The site on this bacterial anti-sigma factor antagonist mixes nonpolar side chains with serines and charges of both signs. A binder has to cover the greasy surface without stranding the polar groups around it.

Target sequence: MSIIATTKNGVFIAMPDGRLDTNTSPEAEQLIMAAIENGENKIVIDFSKTDYISSSGLRVILKTAKVLKPKNGKAALCNTNKQIHEVLEISGFLGVLKSFDSLDEAMTFVNS

Starting minibinder sequence: DGEAFLSIEMAEATERVLEKLLRFAIRHGMDEEIAEVYRFMRDLDRADYEEVEYYFDKAMSRFKELKAEYGDDYFFDQ

In silico complex, binder last:
Amino acid sequence: MSIIATTKNGVFIAMPDGRLDTNTSPEAEQLIMAAIENGENKIVIDFSKTDYISSSGLRVILKTAKVLKPKNGKAALCNTNKQIHEVLEISGFLGVLKSFDSLDEAMTFVNS
Amino acid sequence: DGEAFLSIEMAEATERVLEKLLRFAIRHGMDEEIAEVYRFMRDLDRADYEEVEYYFDKAMSRFKELKAEYGDDYFFDQ
């Protein structure tokens, strides 16, 4: 099991552990999509334990943003390491979702 | 809406990475890299949805290799 999820202060927090890649992204996607179907509209993906992201992981982030938009939901990222932040920056995903240095900042954003 | 839309978005992200590689290669006169990036763009244009993710990962890998070789300042000098 490579992803931990919890709800705190009305925010669904998904925390991938290790890699968010072709092998682990289907589980992450299913978990996040199920939360949204159950009514969660404030999503944080916390990368504090994530050391690598592939295109499959980026697809999960993109889908999360796309599904939340018509529901007036909000999603944010937090605690990316240098390598993951670079991937997001170069690929243009920081223009799609905001990324924060801490979970608390991300939670404040999605609650705002 | 689902998988096809996400694949198009990933292809556009790959193109953004390739554009940065191309600008870097042109700025520094790297003729072999320029040619490689143009071949990459052509291959991406013909890629199946499944292949797009492979091409994104490949483009990012090359970006990281060049960045490690030349350093951040050299690579991001606009």
């Amino acid at each position: 099991m490579s992803i931990i999820a919890t709800t705190k202060n009305g925010v669904f927090i998904a925390m991938p552990d290790g890699r968010l890649d072709t092998n682990t992204s289907p589980e992450a996607e299913q978990l996040i999509m199920a939360a949204i179907e159950n009514g969660e509209n404030k999503i944080v993906i916390d990368f504090s334990k994530t050391d690598y992201i592939s295109s499959s992981g980026l697809r999960v982030i993109l889908k999360t943003a796309k599904v939340l938009k018509p529901k007036n939901g909000k999603a944010a990222l937090c605690n990316t390491n240098k390598q993951i932040h670079e991937v997001l920056e170069i690929s243009g995903f920081l223009g799609v979702l905001k990324s924060f240095d801490s979970l608390d900042e991300a939670m404040t954003f999605v609650n705002s | 809406d689902g998988e096809a839309f996400l694949s198009i978005e990933m292809a556009e992200a790959t193109e953004r990475v390739l554009e940065k590689l191309l600008r870097f290669a042109i700025r520094h006169g790297m003729d072999e890299e320029i040619a490689e990036v143009y071949r990459f763009m052509r291959d991406l244009d013909r890629a199946d949805y499944e292949e797009v993710e492979y091409y994104f990962d490949k483009a990012m890998s090359r970006f990281k290799e060049l960045k490690a070789e030349y350093g951040d300042d050299y690579f991001f000098d606009q």

All structures and outcomes here come from computation, and none has been measured. Each trial makes replacements in the binder and is compared with the reference, the best design so far, which is initially the starting sequence.

## Trial 1: V17N

V17N replaces a valine in binder helix 1 that rests against target Ile90. The change is predicted to destabilize the complex. No reliable binding arrangement emerges, possibly because a polar amide makes a poor partner for isoleucine.

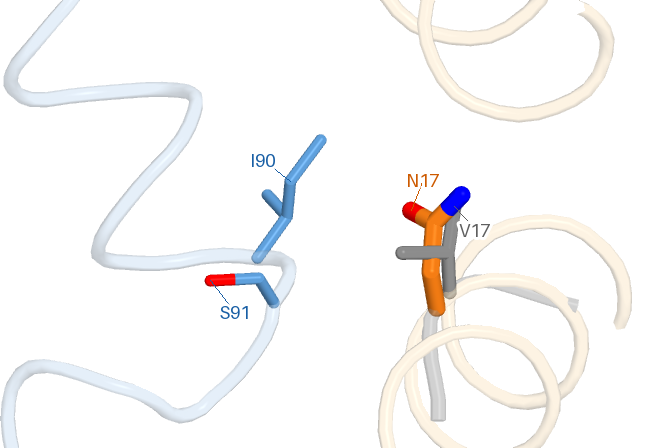
V17N near target Ile90 and Ser91, with the old side chain gray, the new one orange and target residues blue. Here and below, any dashes link polar atoms that lie close in one sampled model; the discussion ignores those that don't recur across predictions.

## Trial 2: E3W and E53V

Binder Glu3, in a loop, and Glu53, in helix 3, both form salt bridges with target Arg59. Glu53 also hydrogen-bonds to target Ser55 and Ser56. Together, E3W and E53V come out behind in the prediction. The pose becomes uncertain; removing both acidic partners of the arginine is a plausible cause.

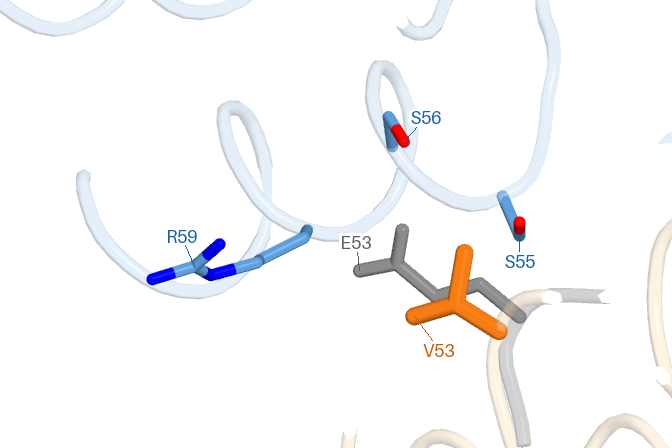
E53V beside target Ser55, Ser56 and Arg59.

## Trial 3: E3R and M60F

E3R reverses a charge paired with target Arg59, while M60F alters a helix 3 contact with target Val87 and Ile90. The pair is predicted to impair binding. With no dependable pose, charge repulsion and crowding by the rigid ring both remain possible explanations.

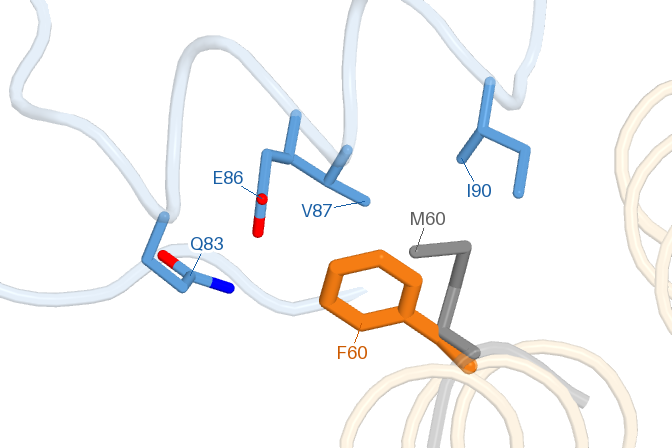
M60F near target Val87 and Ile90.

## Trial 4: L6H

Leu6, in binder helix 1, lies against target Arg59, Leu62 and Lys63. L6H is predicted to diminish binding. The model cannot place the variant with confidence. Histidine probably fits less well than leucine against Leu62 and the carbon stems of the basic residues.

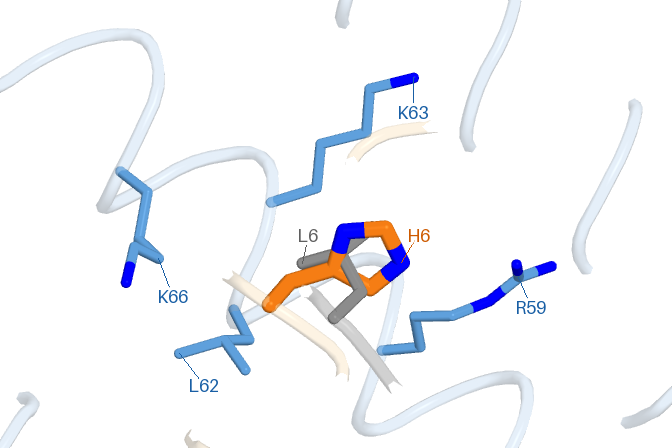
L6H among target Arg59, Leu62 and Lys63.

## Trial 5: F63D and F76Y

Binder Phe63 in helix 3 touches target Glu86 and Ile90, and Phe76 in helix 4 also meets Ile90. Combining F63D with F76Y is predicted to destabilize the complex. The docking is unresolved. Aspartate may both uncover Ile90 and repel Glu86, though its effect is not isolated.

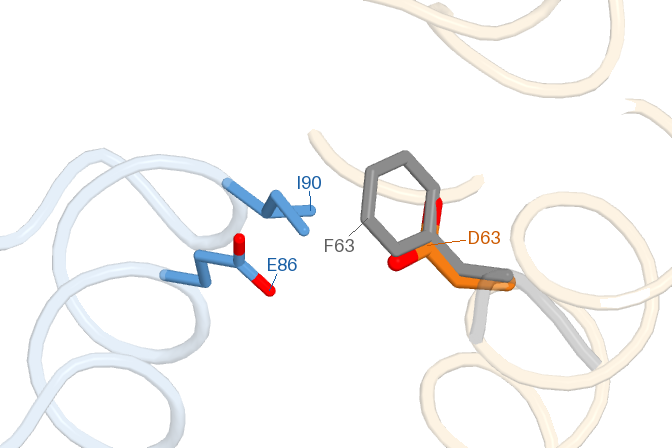
F63D beside target Glu86 and Ile90.

## Trial 6: E3R and F63Y

E3R again removes a salt bridge to target Arg59, and F63Y adds a hydroxyl to the ring touching target Glu86 and Ile90. This variant comes out behind in the prediction, without a trustworthy pose. Sharing E3R with trial 3 makes the charge reversal a suspect, but does not establish its role.

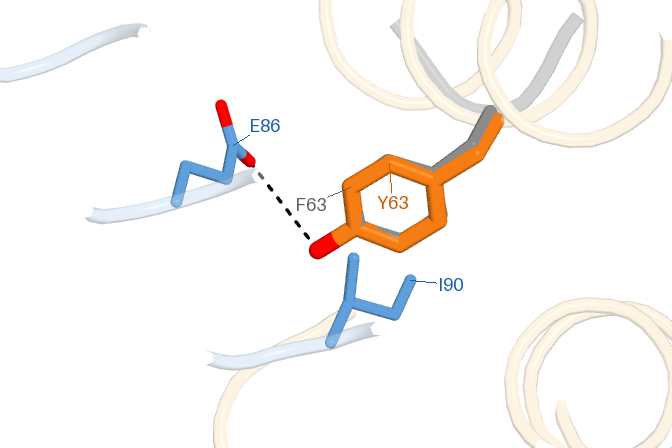
F63Y beside target Glu86 and Ile90.

## Trial 7: E9G

E9G removes a helix 1 side chain that leans on target Leu62. Predicted binding is essentially unchanged, and the reference stays. Glycine hardly reaches Leu62, so that contact seems dispensable, or is offset as binder Met10 and Val17 pick up target Arg59 and Ser91, respectively.

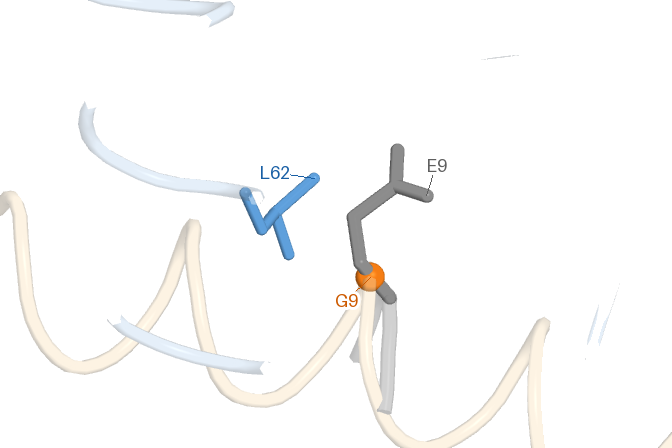
E9G next to target Leu62.

## Trial 8: E53N

E53N neutralizes the glutamate that links target Ser55, Ser56 and Arg59. The prediction is about level, so the replacement is not kept. Asparagine loses the Ser56 bond but retains Ser55 and hydrogen-bonds to Arg59, suggesting that a neutral polar group can stand in for the charge.

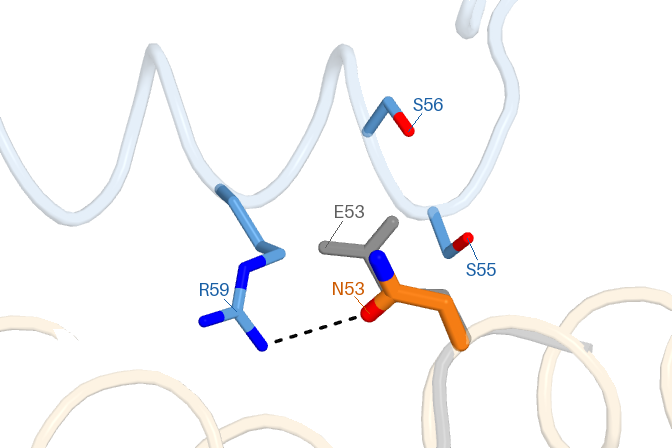
E53N beside target Ser55, Ser56 and Arg59.

## Trial 9: R16N and K64F

Binder Arg16, in helix 1, hydrogen-bonds to the backbone of target Ser91, while Lys64, in helix 3, only grazes target Val87. R16N with K64F is predicted to improve binding, and both enter the reference. Asn16 preserves the hydrogen bond, and Phe64 spreads over target Gln83, Glu86 and Val87. That added coverage may explain the gain, although neither replacement is tested alone.

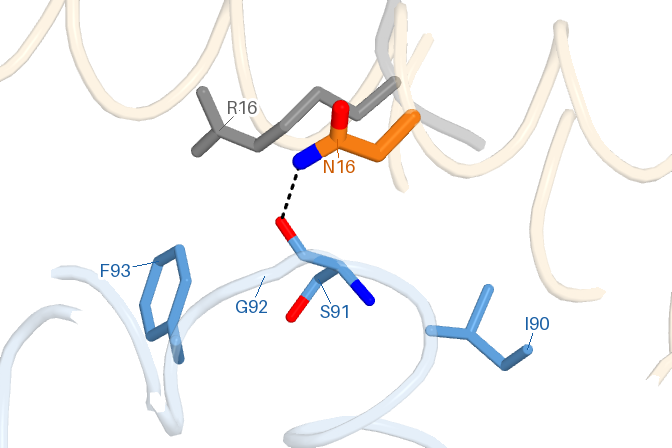
R16N near target Ser91 and Gly92.

## Trial 10: R62L

R62L changes a helix 3 residue with no lasting target contact. The predicted outcome barely moves, and the reference keeps arginine. Leucine makes no steady contact either, consistent with a position outside the interface.

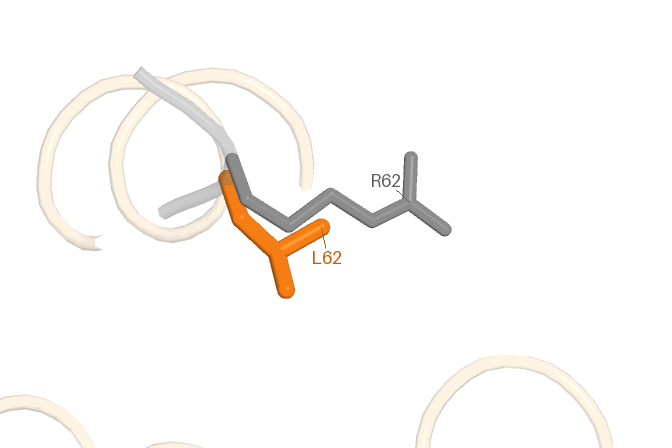
R62L, with no target residue close enough to draw.

## Trial 11: M10E

Met10, in binder helix 1, nestles against target Ser55, Leu58 and Leu62. M10E is predicted to destabilize the complex severely. No convincing pose remains, probably because burying a carboxylate against leucines costs hydration and offers little in return.

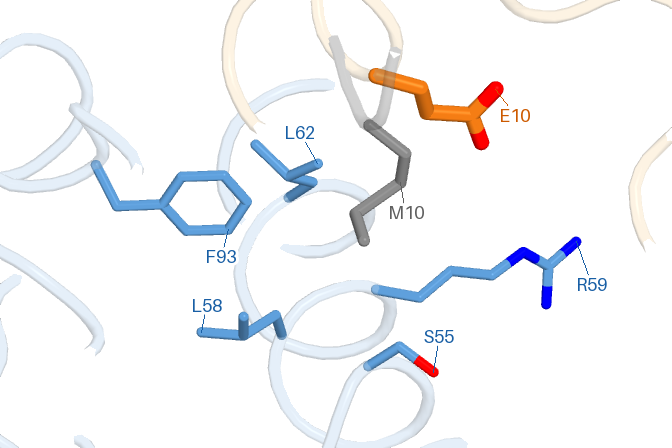
M10E laid onto the earlier design's pose, near target Ser55, Leu58 and Leu62.

## Trial 12: F64W

F64W enlarges the ring lying across target Gln83, Glu86 and Val87. It comes out roughly even in the prediction, so phenylalanine stays. Tryptophan holds Gln83 and Val87 but loses Glu86; the extra bulk appears tolerated without being useful.

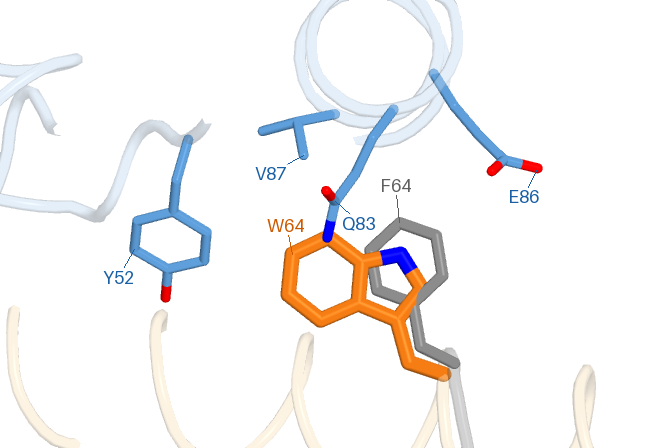
F64W near target Gln83, Glu86 and Val87.

## Trial 13: A13H and F63Y

Ala13, in binder helix 1, touches target Ser91 and Phe93, while binder Phe63 now contacts just target Ile90. A13H plus F63Y is predicted to boost binding and becomes the reference. His13 adds a hydrogen bond to the Ser91 backbone, and Tyr63 adds one to target Glu86. Each keeps the old contacts while satisfying a polar group, so either could contribute. The tyrosine that appeared in trial 6 is thus acceptable in this setting.

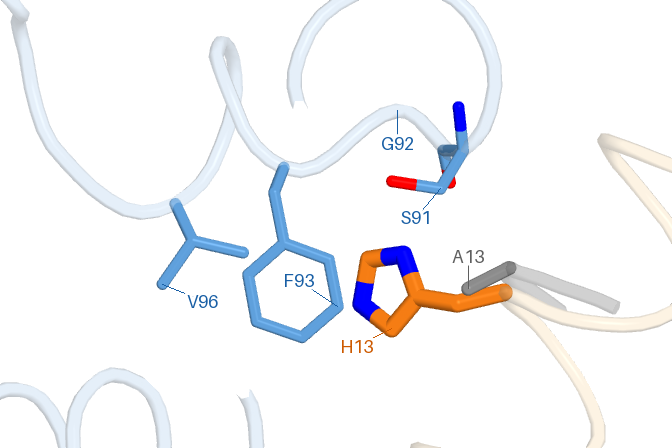
A13H near target Ser91, Gly92 and Phe93.

## Trial 14: Y49L

Y49L replaces a helix 3 tyrosine that has no persistent target contact. The variant comes out ahead in the prediction and is carried forward. Leu49 settles against target Arg59, as does binder Glu53, while binder Glu3 lets go of it. Leucine may suit the arginine's carbon stem better than the wider ring does.

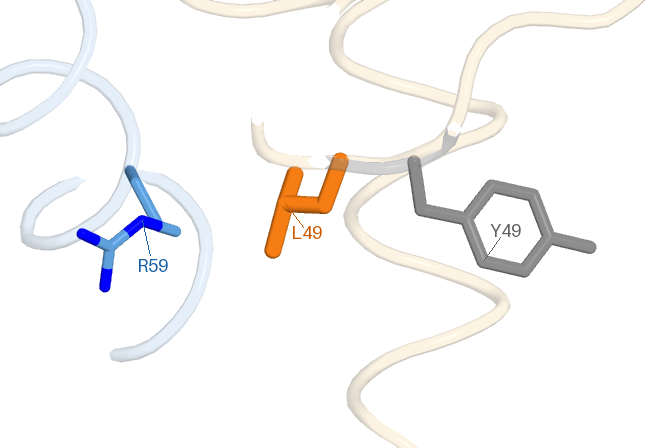
Y49L beside target Arg59.

## Trial 15: L6E and E65R

L6E puts an acid where leucine meets target Arg59, Leu62 and Lys63; E65R reverses a helix 3 charge with no regular target contact. The combination is predicted to impair binding sharply. Its pose is indeterminate, and the loss of nonpolar contact at binder position 6 is one likely factor.

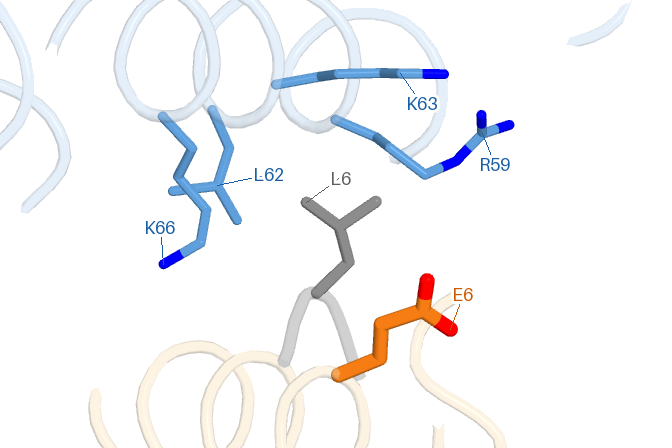
L6E laid onto the earlier design's pose, near target Arg59, Leu62 and Lys63.

## Trial 16: L6E

L6E alone replaces the same leucine against target Arg59, Leu62 and Lys63. It is predicted to diminish binding, though less than the previous pair, implying that E65R adds to that loss. Glu6 forms a salt bridge with Arg59 but leaves Leu62 and Lys63. As with histidine, polarity seems a poor trade for leucine's fit.

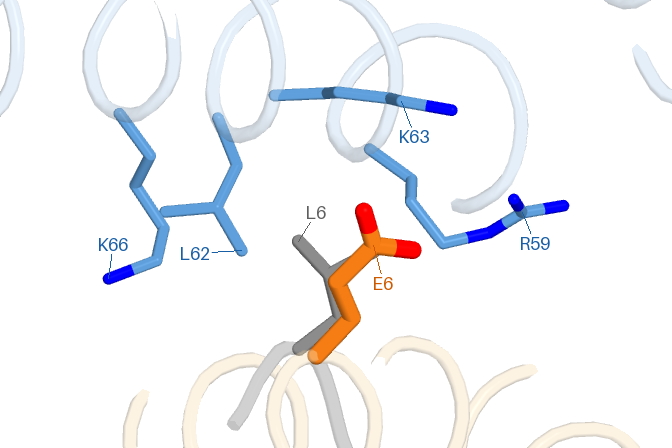
L6E among target Arg59, Leu62 and Lys63.

## Trial 17: F5E and D57N

Binder Phe5, in helix 1, lies along target Lys66, and Asp57, in helix 3, hydrogen-bonds to target Ser55. F5E with D57N comes out behind in the prediction. Yet Glu5 gains a salt bridge to Lys66, and Asn57 keeps the serine bonds. The contacts do not explain the loss.

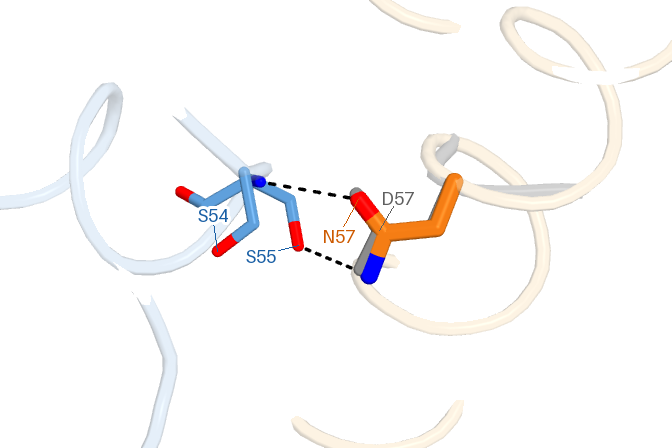
D57N near target Ser54 and Ser55.

## Trial 18: F5Y

F5Y adds a hydroxyl to the ring alongside target Lys66. It is predicted to stabilize the complex and joins the reference. Tyr5 keeps that contact, while binder Glu3 pairs with target Lys63, despite nearing target Glu29. Binder Met10 gains target Arg59, and binder Leu6 loses Lys63. The benefit may come indirectly from these shifts.

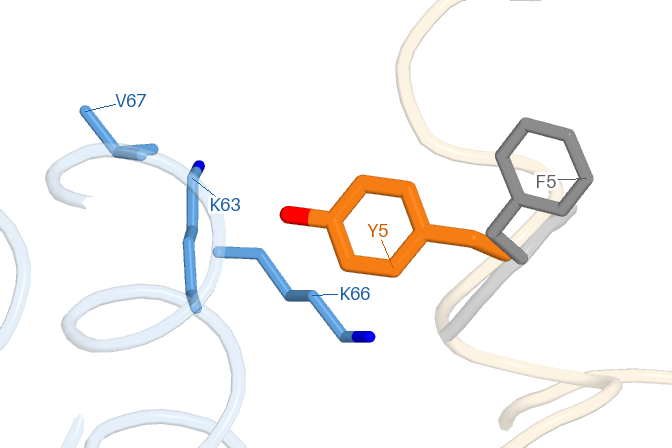
F5Y near target Lys63 and Lys66.

## Trial 19: R46T and E53L

Binder Arg46, in helix 2, makes no sustained target contact, whereas Glu53 engages target Ser55, Ser56 and Arg59. R46T with E53L is predicted to impair binding heavily, and the reference stands. No credible pose is found. Set beside the valine and asparagine variants, this suggests that binder position 53 needs polarity, although both nonpolar replacements come with a second change.

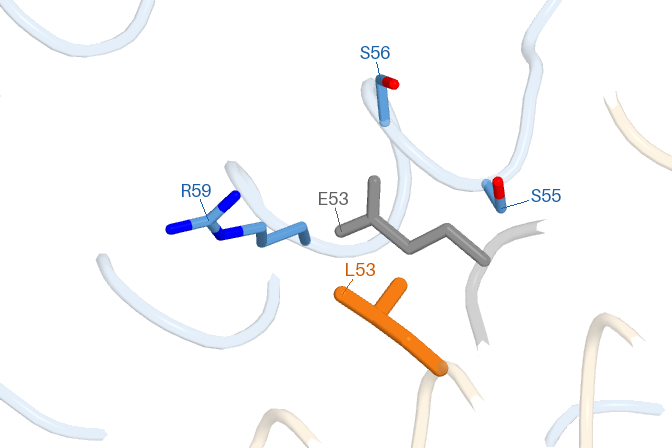
E53L beside target Ser55, Ser56 and Arg59.

## The resulting design

The best design is the one from trial 18, carrying F5Y, A13H, R16N, Y49L, F63Y and K64F. It comes out far ahead of the start in the prediction, with a confidently modelled interface.

Final sequence: DGEAYLSIEMAEHTENVLEKLLRFAIRHGMDEEIAEVYRFMRDLDRADLEEVEYYFDKAMSRYFELKAEYGDDYFFDQ

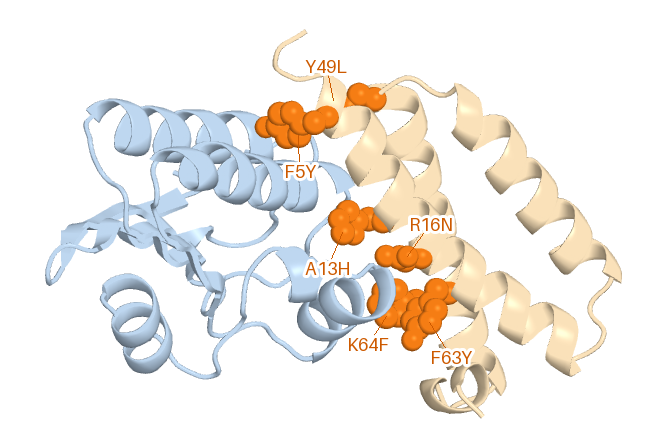
The final complex, with the target pale blue, the binder pale orange and side chains that differ from the start as orange spheres.

## What the target asks for

The predictions favor nonpolar side chains at the center of binder helix 1: Leu6 and Met10 against the target's Leu58 and Leu62 patch, and Val17 against target Ile90. From helix 3, binder Phe56 and Met60 cover target Val87, though neither is varied alone.

Around this core, the favored designs have rings at binder positions 5, 63 and 64, meeting target Lys66, Glu86 and Val87, respectively, and leucine at 49 against target Arg59. Binder His13 and Asn16 donate hydrogen bonds to the target's Ser91 backbone, while binder Glu53 and Asp57 give target Ser55 polar partners.

The predictions argue against polar replacements at binder positions 6, 10 and 17, above all an acid at 10. More tentatively, they disfavor nonpolar residues at 53 and arginine at 3. A new salt bridge, as at position 6, does not necessarily repay the nonpolar contact it displaces.